# Shaping a minibinder for a YD repeat-containing protein

The starting design was a 78-residue minibinder set against a YD repeat-containing protein from Spirosoma endophyticum. No experiments underlie this account: all structures and binding outcomes are predictions.

Target sequence: MSDGSYVTYSFDGDNVSRSEEFSVNGKLVATITYQYFPDNRLKRVEETNIGGARKIETAMTFAYDNKENLMQMVDLTKYPETGTYQVEMVTRYTNYDSKKNVSDLWTLYPILPTVTLQVNNAATVTQYIEGPDGAEMLFHTSQYVYQYNAQGYPTSHTHTDPGGTLTATYSYVTAQ

Starting binder: DDLDLDNLKIIITYTRTFPNLNDPDKLVTVTFTITLTPDGHVDVDVEVDDDDVDLDQVYRFLYFFLRFLGFRFRFRFR

Predicted starting complex, target first:
Amino acid sequence: MSDGSYVTYSFDGDNVSRSEEFSVNGKLVATITYQYFPDNRLKRVEETNIGGARKIETAMTFAYDNKENLMQMVDLTKYPETGTYQVEMVTRYTNYDSKKNVSDLWTLYPILPTVTLQVNNAATVTQYIEGPDGAEMLFHTSQYVYQYNAQGYPTSHTHTDPGGTLTATYSYVTAQ
Amino acid sequence: DDLDLDNLKIIITYTRTFPNLNDPDKLVTVTFTITLTPDGHVDVDVEVDDDDVDLDQVYRFLYFFLRFLGFRFRFRFR
């Protein structure tokens, strides 16, 4: 963000193991830790945020299919009363195509430029929350349809969910 | 010939229309332009076609929308 806040990074080898966010006044706002699978894909992110009135501890976990595509992401919050992380939302990605993802918009805050979560494009993204009986309850489903140029790069997609349809177009421009 | 993604920036334009909270019989069109550069920078620009829109509505929608796309941006809206 451009509000004068900044982030510092610590590495374990080539991987970011920790980041810290500071306010414009240099006050620590958040500490984030990162864990990786043996193959260096991102496995777990834990954040402790102390920027507000109370400490908030959250986590995300990541699971991949056998083609190196993100299959599942889980959002968790730590409850102070129990000292345990509880699942808030599960996101699942299905029906991947075989074309390249050029817009891995899953970039985490803070940005981890060496992390890729998706190699191809998923057609279906489905989110679940806890239902009244403790089982997963469908919260939201998004459907994606992609168009590709002759070279196999995306030129557009449509995203359809209960709120309607969103259209995206892609332009590839020489970087300066 | 193949695209050299390491030397290209990618511009993705999203457009969504929704009811104006200040006048539900009117529609507001919001255009998001996301620019991805080869060095990993992400830039987001937002354009709205109705000057009588509640900006908090637009920014809350943008935050929620980007979260569904997997972005965990810290947007600080005033």
């Amino acid at each position: 963000m451009s509000d004068g806040s900044y982030v510092t990074y610590s590495f374990d080898g080539d991987n970011v193991s920790r980041s810290e966010e500071f306010s414009v006044n240099g006050k620590l706002v958040a500490t984030i830790t990162y864990q990786y699978f043996p193959d260096n894909r991102l496995k777990r992110v834990e954040e402790t945020n102390i920027g507000g009135a109370r400490k908030i501890e959250t986590a995300m976990t990541f699971a991949y299919d056998n083609k190196e595509n993100l299959m599942q992401m889980v959002d968790l919050t730590k409850y102070p009363e129990t000292g345990t992380y509880q699942v808030e939302m599960v996101t699942r990605y299905t029906n991947y195509d075989s074309k390249k993802n050029v817009s891995d918009l899953w970039t985490l805050y803070p940005i981890l430029p060496t992390v890729t979560l998706q190699v191809n494009n998923a057609a279906t993204v489905t989110q679940y929350i806890e239902g009244p009986d403790g089982a997963e309850m469908l919260f939201h489903t998004s459907q994606y349809v992609y168009q590709y140029n002759a070279q196999g790069y995306p030129t557009s997609h449509t995203h359809t969910d209960p709120g309607g349809t969103l259209t995206a177009t892609y332009s590839y421009v020489t970087a300066q | 010939d193949d695209l050299d993604l390491d030397n290209l920036k990618i511009i993705i334009t999203y457009t969504r229309t929704f009811p104006n909270l200040n006048d539900p019989d009117k529609l507001v069109t919001v255009t998001f332009t996301i620019t991805l550069t080869p060095d990993g920078h992400v830039d987001v620009d937002v354009e709205v076609d109705d000057d009588d829109v509640d900006l908090d509505q637009v920014y809350r929608f943008l935050y929620f929308f980007l979260r569904f796309l997997g972005f965990r941006f810290r947007f600080r809206f005033r």

The binder's first strand paired with the target's Thr167–Val173 strand through backbone hydrogen bonds. Its helix lay against target His159, Leu166 and Tyr144, while Arg72 and Arg74 in its tail formed salt bridges. Each round mutated the running best binder and was compared with it.

## Round 1: p.Phe68Gln, p.Arg74Gln

Predicted binding was essentially unchanged. In the helix, Gln68 traded packing on target Gln127 and His140 for hydrogen bonds to His159 and Asp161. In the tail, neutral Gln74 lost the salt bridges to target Glu21 and Glu47. Gains and losses may have cancelled.

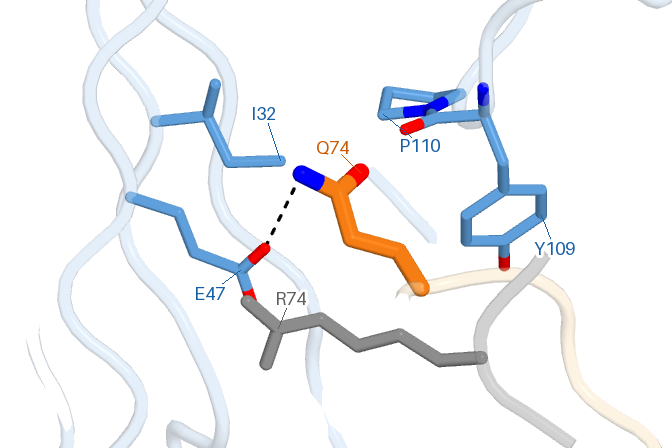
p.Arg74Gln near target Glu47 and Tyr109, with the old binder overlaid on the new pose (old side chain gray, new orange, target blue). These views use one predicted model apiece and draw its polar contacts as dashes; the text follows the consensus of the predictions, so the two can differ.

## Round 2: p.Leu8Phe, p.Phe71Tyr, p.Phe75Asp

These mutations left predicted binding about level. The larger Phe8, on the first strand, added target Thr174 to its contacts. In the tail, Tyr71 moved from target Leu105 and Thr107 to Tyr109, Asp75 only grazed the target, and Arg72 lost its salt bridge.

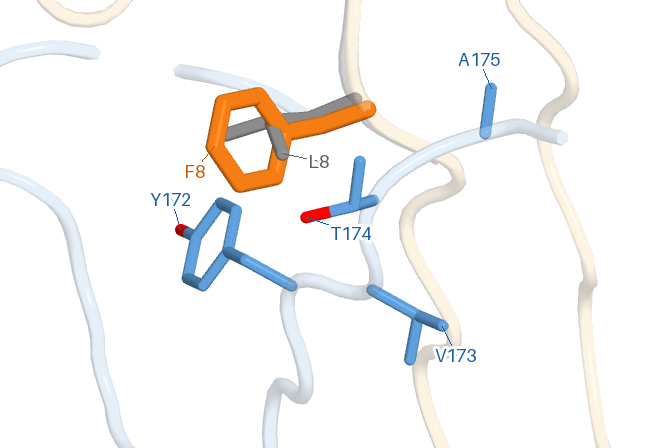
p.Leu8Phe beside target Tyr172, Val173 and Thr174.

## Round 3: p.Phe65Tyr, p.Arg76Glu

Predicted binding hardly moved. Helix residue Tyr65 kept target Leu166 but lost His159, and Glu76 put a negative charge near target Asp3. New packing elsewhere, including on target Trp106, perhaps compensated.

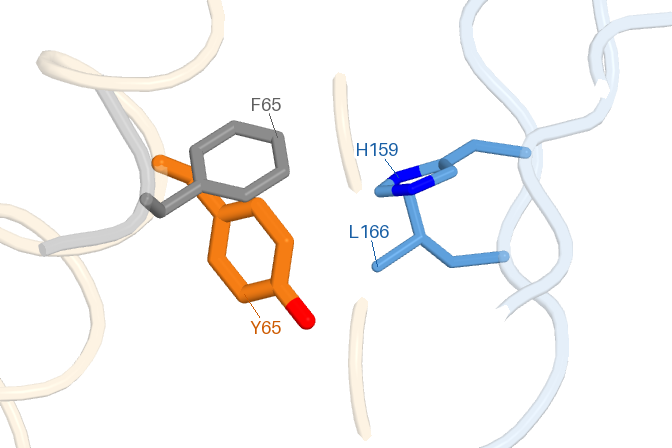
p.Phe65Tyr with target His159 and Leu166.

## Round 4: p.Ile12Leu, p.Arg16Pro, p.Arg74His

The result was no appreciable change in predicted binding. On the first strand, Leu12 preserved packing on target Tyr170. Replacing the arginines removed salt bridges to target Asp161, Glu21 and Glu47, suggesting these mattered little in this pose.

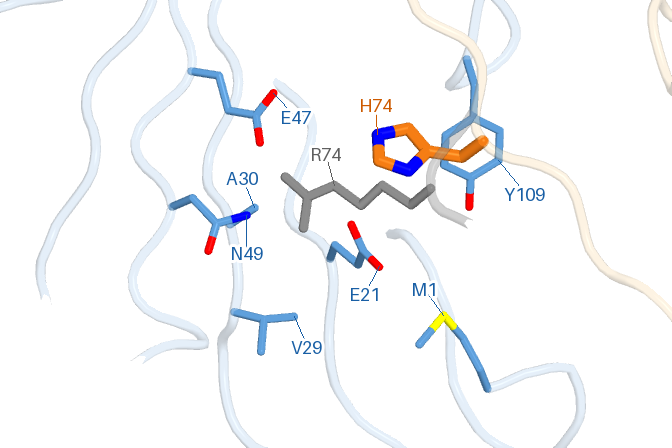
p.Arg74His near target Glu21, Glu47 and Tyr109, with the old binder overlaid on the new pose.

## Round 5: p.Phe65Ile

Predicted binding improved, and this variant replaced the starting design as the running best. Ile65 gave up target His159 but held Leu166. Binder Phe64 gained Leu166, Phe68 moved to target Tyr144, and Phe75 reached target Glu47. A compact, branched side chain may have let the helix settle better than either aromatic ring did.

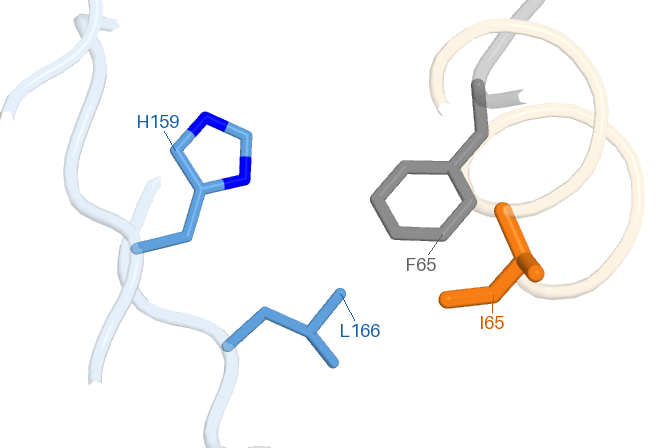
p.Phe65Ile with target His159 and Leu166.

## Round 6: p.Asn7Asp, p.Ile65Leu, p.Phe68Tyr

This combination reduced predicted binding. Loop residue Asp7 kept its backbone bond to target Ala175, and Tyr68 added target His159. However, Leu65 only brushed target Leu166, and Phe64 lost it. Side-chain shape at 65 may matter, though this round did not isolate it.

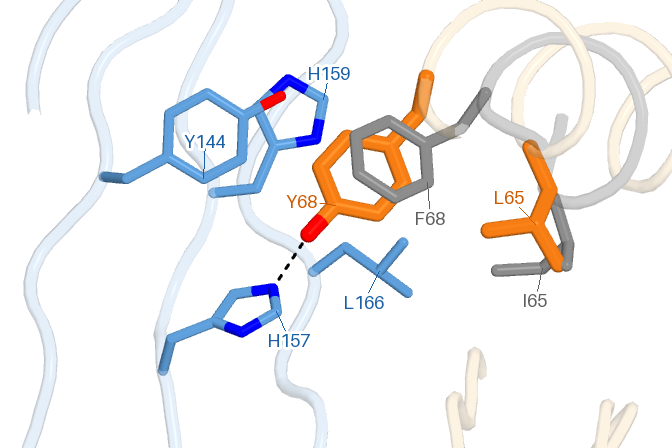
p.Phe68Tyr and p.Ile65Leu among target Tyr144, His159 and Leu166.

## Round 7: p.Phe61Tyr, p.Phe71Val

Predicted binding stayed much the same. In the helix, Tyr61 packed on target Leu166 as phenylalanine had. The small Val71 left target Met73 and scarcely reached Thr107. The binder shifted and shed other contacts, so the contacts do not explain the tie.

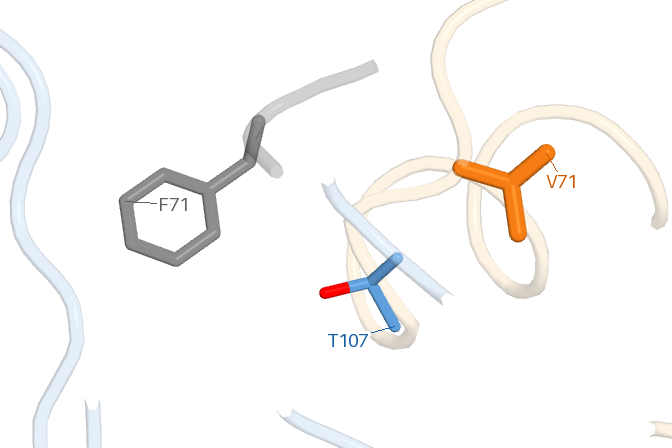
p.Phe71Val near target Thr107, with the old binder overlaid on the new pose.

## Round 8: p.Ile10Trp, p.Arg78Asn

Predicted binding was sharply reduced, and the binder could not be placed reliably. Ile10 had packed from the first strand against target Val102 and Tyr172, whereas terminal Arg78 had no stable partner. Crowding by the bulky tryptophan is therefore the likelier cause.

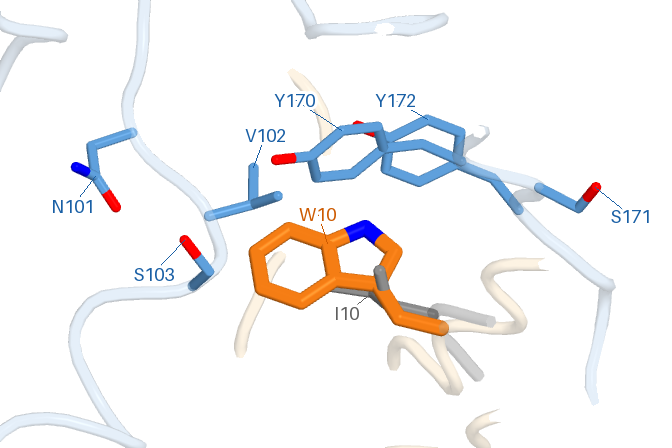
p.Ile10Trp near target Val102 and Tyr172, with the variant overlaid on the earlier pose.

## Round 9: p.Leu8Met

The substitution left predicted binding practically unchanged. Flexible Met8 retained target Tyr172 and added Val173. Together with the earlier phenylalanine, this suggested that the position accepted varied hydrophobic shapes.

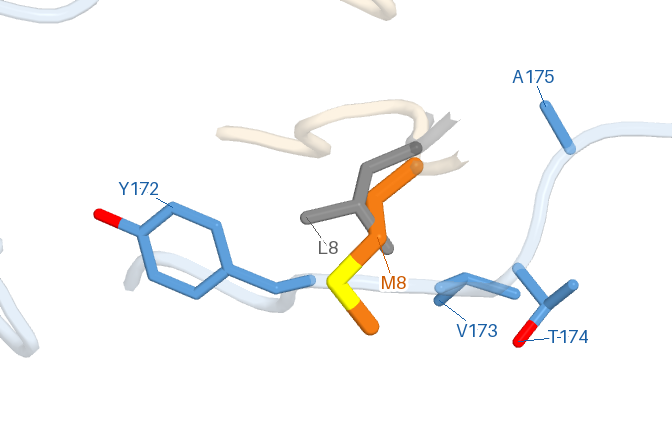
p.Leu8Met beside target Tyr172 and Val173.

## Round 10: p.Phe75Tyr

No clear change in predicted binding followed. With its added hydroxyl, the tail's ring left target Glu47 and Met60 for Tyr109, apparently an even exchange.

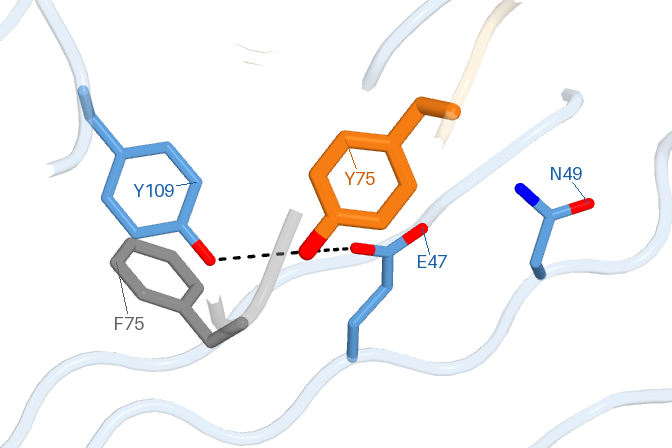
p.Phe75Tyr near target Glu47 and Tyr109, with the old binder overlaid on the new pose.

## Round 11: p.Leu5Pro, p.Thr13Val, p.Thr15Ser

Together these improved predicted binding and were carried forward. Val13 and Ser15 preserved the strand pairing. In the N-terminal loop, Pro5 moved from target Tyr153 and Tyr172 to Leu105 and Thr107. As the binder shifted, Leu8 and Ile10 also gained Leu105, and Arg16 bridged to target Asp161. Proline's rigidity may have organized this hydrophobic cluster, but the credit is shared.

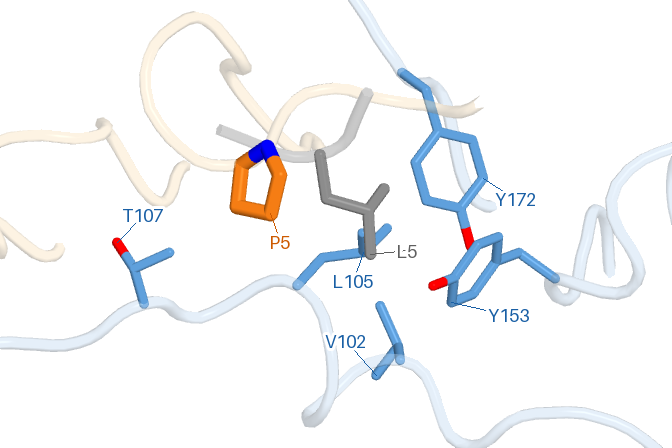
p.Leu5Pro among target Leu105, Thr107, Tyr153 and Tyr172.

## Round 12: p.Phe71Leu, p.Phe77Leu

Predicted binding improved, giving a new running best. In the tail, Leu71 kept the contact with target Trp106 that Phe71 had by then acquired; position 77 had no lasting contact either way. The binder repositioned, bringing Pro5 onto target Leu108 and Ile10 onto Tyr109, with Leu8 making a backbone hydrogen bond to Tyr109. The benefit thus seemed indirect.

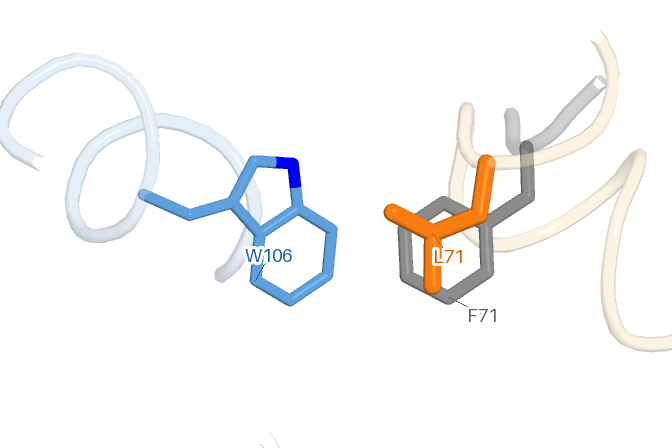
p.Phe71Leu against target Trp106.

## Round 13: p.Phe64Trp, p.Arg67Tyr

These helix mutations greatly reduced predicted binding. The bulkier Trp64 lost target His159. Tyr67 exchanged a salt bridge with target Asp75 for hydrogen bonds to Thr91 and Gln127. Ser15 lost its backbone pairing, suggesting that the disturbance spread to the strand.

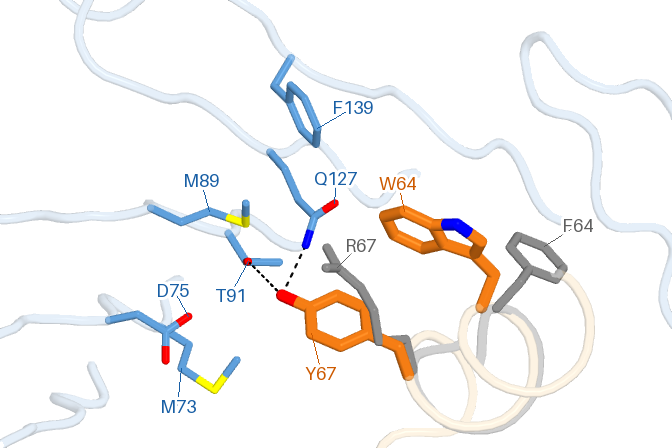
p.Arg67Tyr and p.Phe64Trp near target Asp75, Thr91 and Gln127, with the old binder overlaid on the new pose.

## Round 14: p.Ile10Leu, p.Arg67Asp

Predicted binding was reduced. Leu10 kept target Tyr172 and gained Val102, but lost Leu105 and Tyr109. Asp67 could not replace arginine's salt bridge to the likewise negative target Asp75, although Arg72 took over that partner. Either shape or charge could have been responsible.

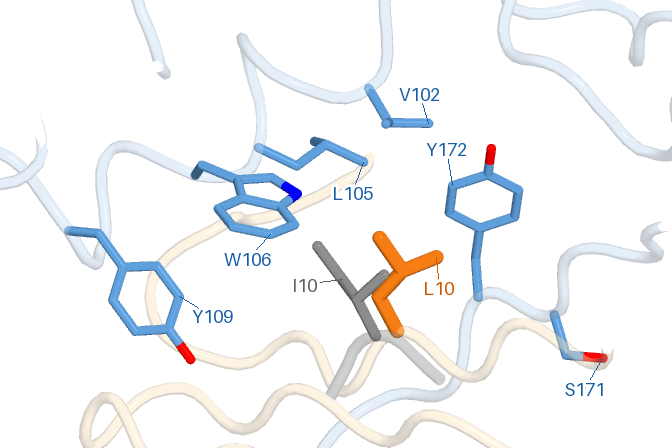
p.Ile10Leu among target Val102, Leu105, Tyr109 and Tyr172.

## Round 15: p.Asn7Trp, p.Leu36Phe, p.Phe73Tyr

A large reduction in predicted binding resulted. Trp7 lost the backbone bond to target Ala175, and second-strand Phe36 lost target Tyr109 as the binder moved. In the tail, Phe73 had nestled among target Val45, Met60, Phe62 and Pro113; Tyr73 found no stable contact. That nonpolar pocket plausibly disfavored a hydroxyl, though all three mutations may have contributed.

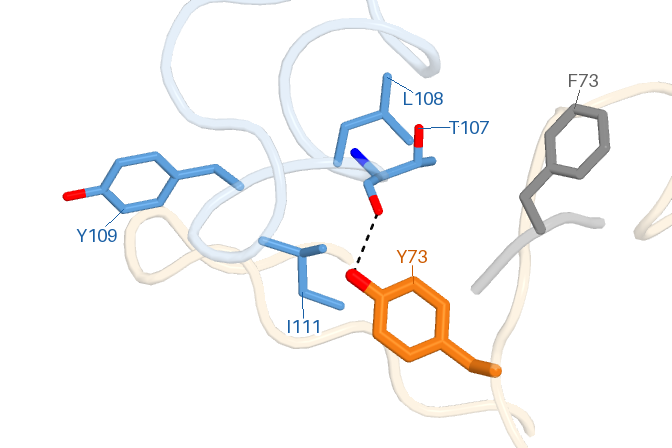
p.Phe73Tyr near target Leu108, Tyr109 and Ile111, with the old binder overlaid on the new pose.

## Round 16: p.Ile11Ala, p.Arg16Glu, p.Arg76Asp

Predicted binding fell steeply. Ala11 kept its backbone pairing, although alanine favors strands less than isoleucine does. The charge reversals broke the salt bridges from Arg16 to target Asp161 and from Arg76 to target Glu21, and the pose changed. Losing Arg16 and reversing Arg76 had each been tolerated earlier, so the newer pose or the combination probably mattered.

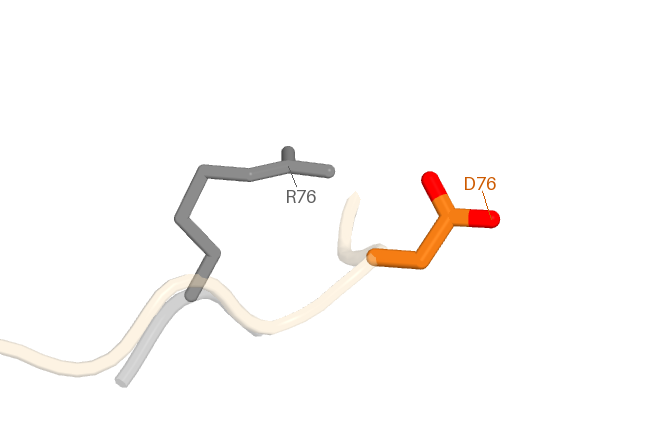
p.Arg76Asp, with the old binder overlaid on the new pose and no target residue close enough to draw.

## Round 17: p.Tyr14Ile, p.Asp39Ile

This pair strongly reduced predicted binding. On the first strand, Ile14 retained target Ala168 but lost His157, and neighboring Ser15 lost its backbone pairing. Loop position 39 was marginal before and after, making the missing ring the more plausible cause.

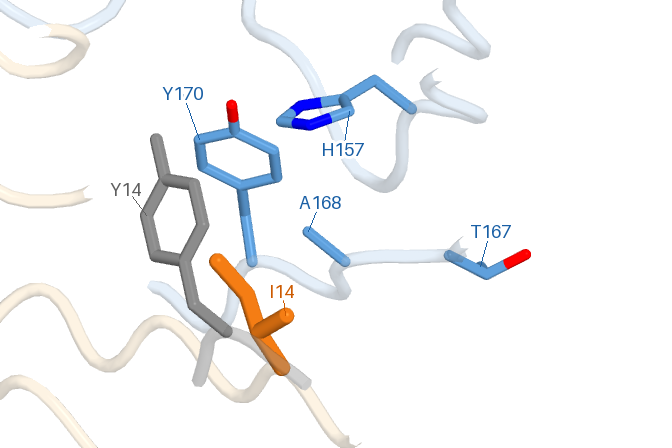
p.Tyr14Ile beside target His157 and Ala168.

## The resulting design

The overall best came from round 12 and carried p.Leu5Pro, p.Thr13Val, p.Thr15Ser, p.Phe65Ile, p.Phe71Leu and p.Phe77Leu. Its interface was confidently modelled, and its predicted binding was greatly improved over the start.

Final binder: DDLDPDNLKIIIVYSRTFPNLNDPDKLVTVTFTITLTPDGHVDVDVEVDDDDVDLDQVYRFLYFILRFLGLRFRFRLR

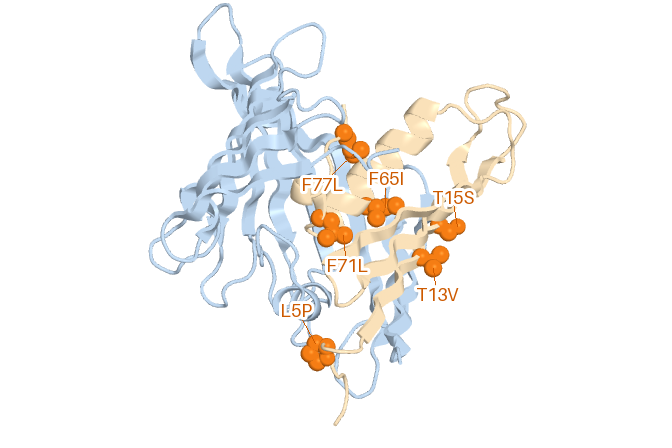
The final complex, with the target pale blue, the binder pale orange and side chains differing from the start as orange spheres.

## What this target wants

The predictions favored a binder strand paired along target Thr167–Val173, with an aromatic Tyr14 against His157. Beside it, they favored moderately sized hydrophobic residues (binder Pro5, Leu8, Ile10, Ile12, Leu36 and Leu71) around target Leu105, Trp106, Tyr109 and Tyr172.

In the binder's helix, isoleucine was preferred at 65, with phenylalanines at 64 and 68 meeting target His159 and Tyr144. Binder Phe73 suited the nonpolar pocket around target Met60. Arginines at 16, 67 and 76 complemented target Asp161, Asp75 and Glu21, although some salt bridges were dispensable in the starting pose.

The predictions argued against tryptophan at binder positions 10 or 64, a hydroxyl at 73, losing the ring at 14, and acidic residues facing the target's carboxylates in the final pose. These cautions all came from combined mutations, so each remains an inference.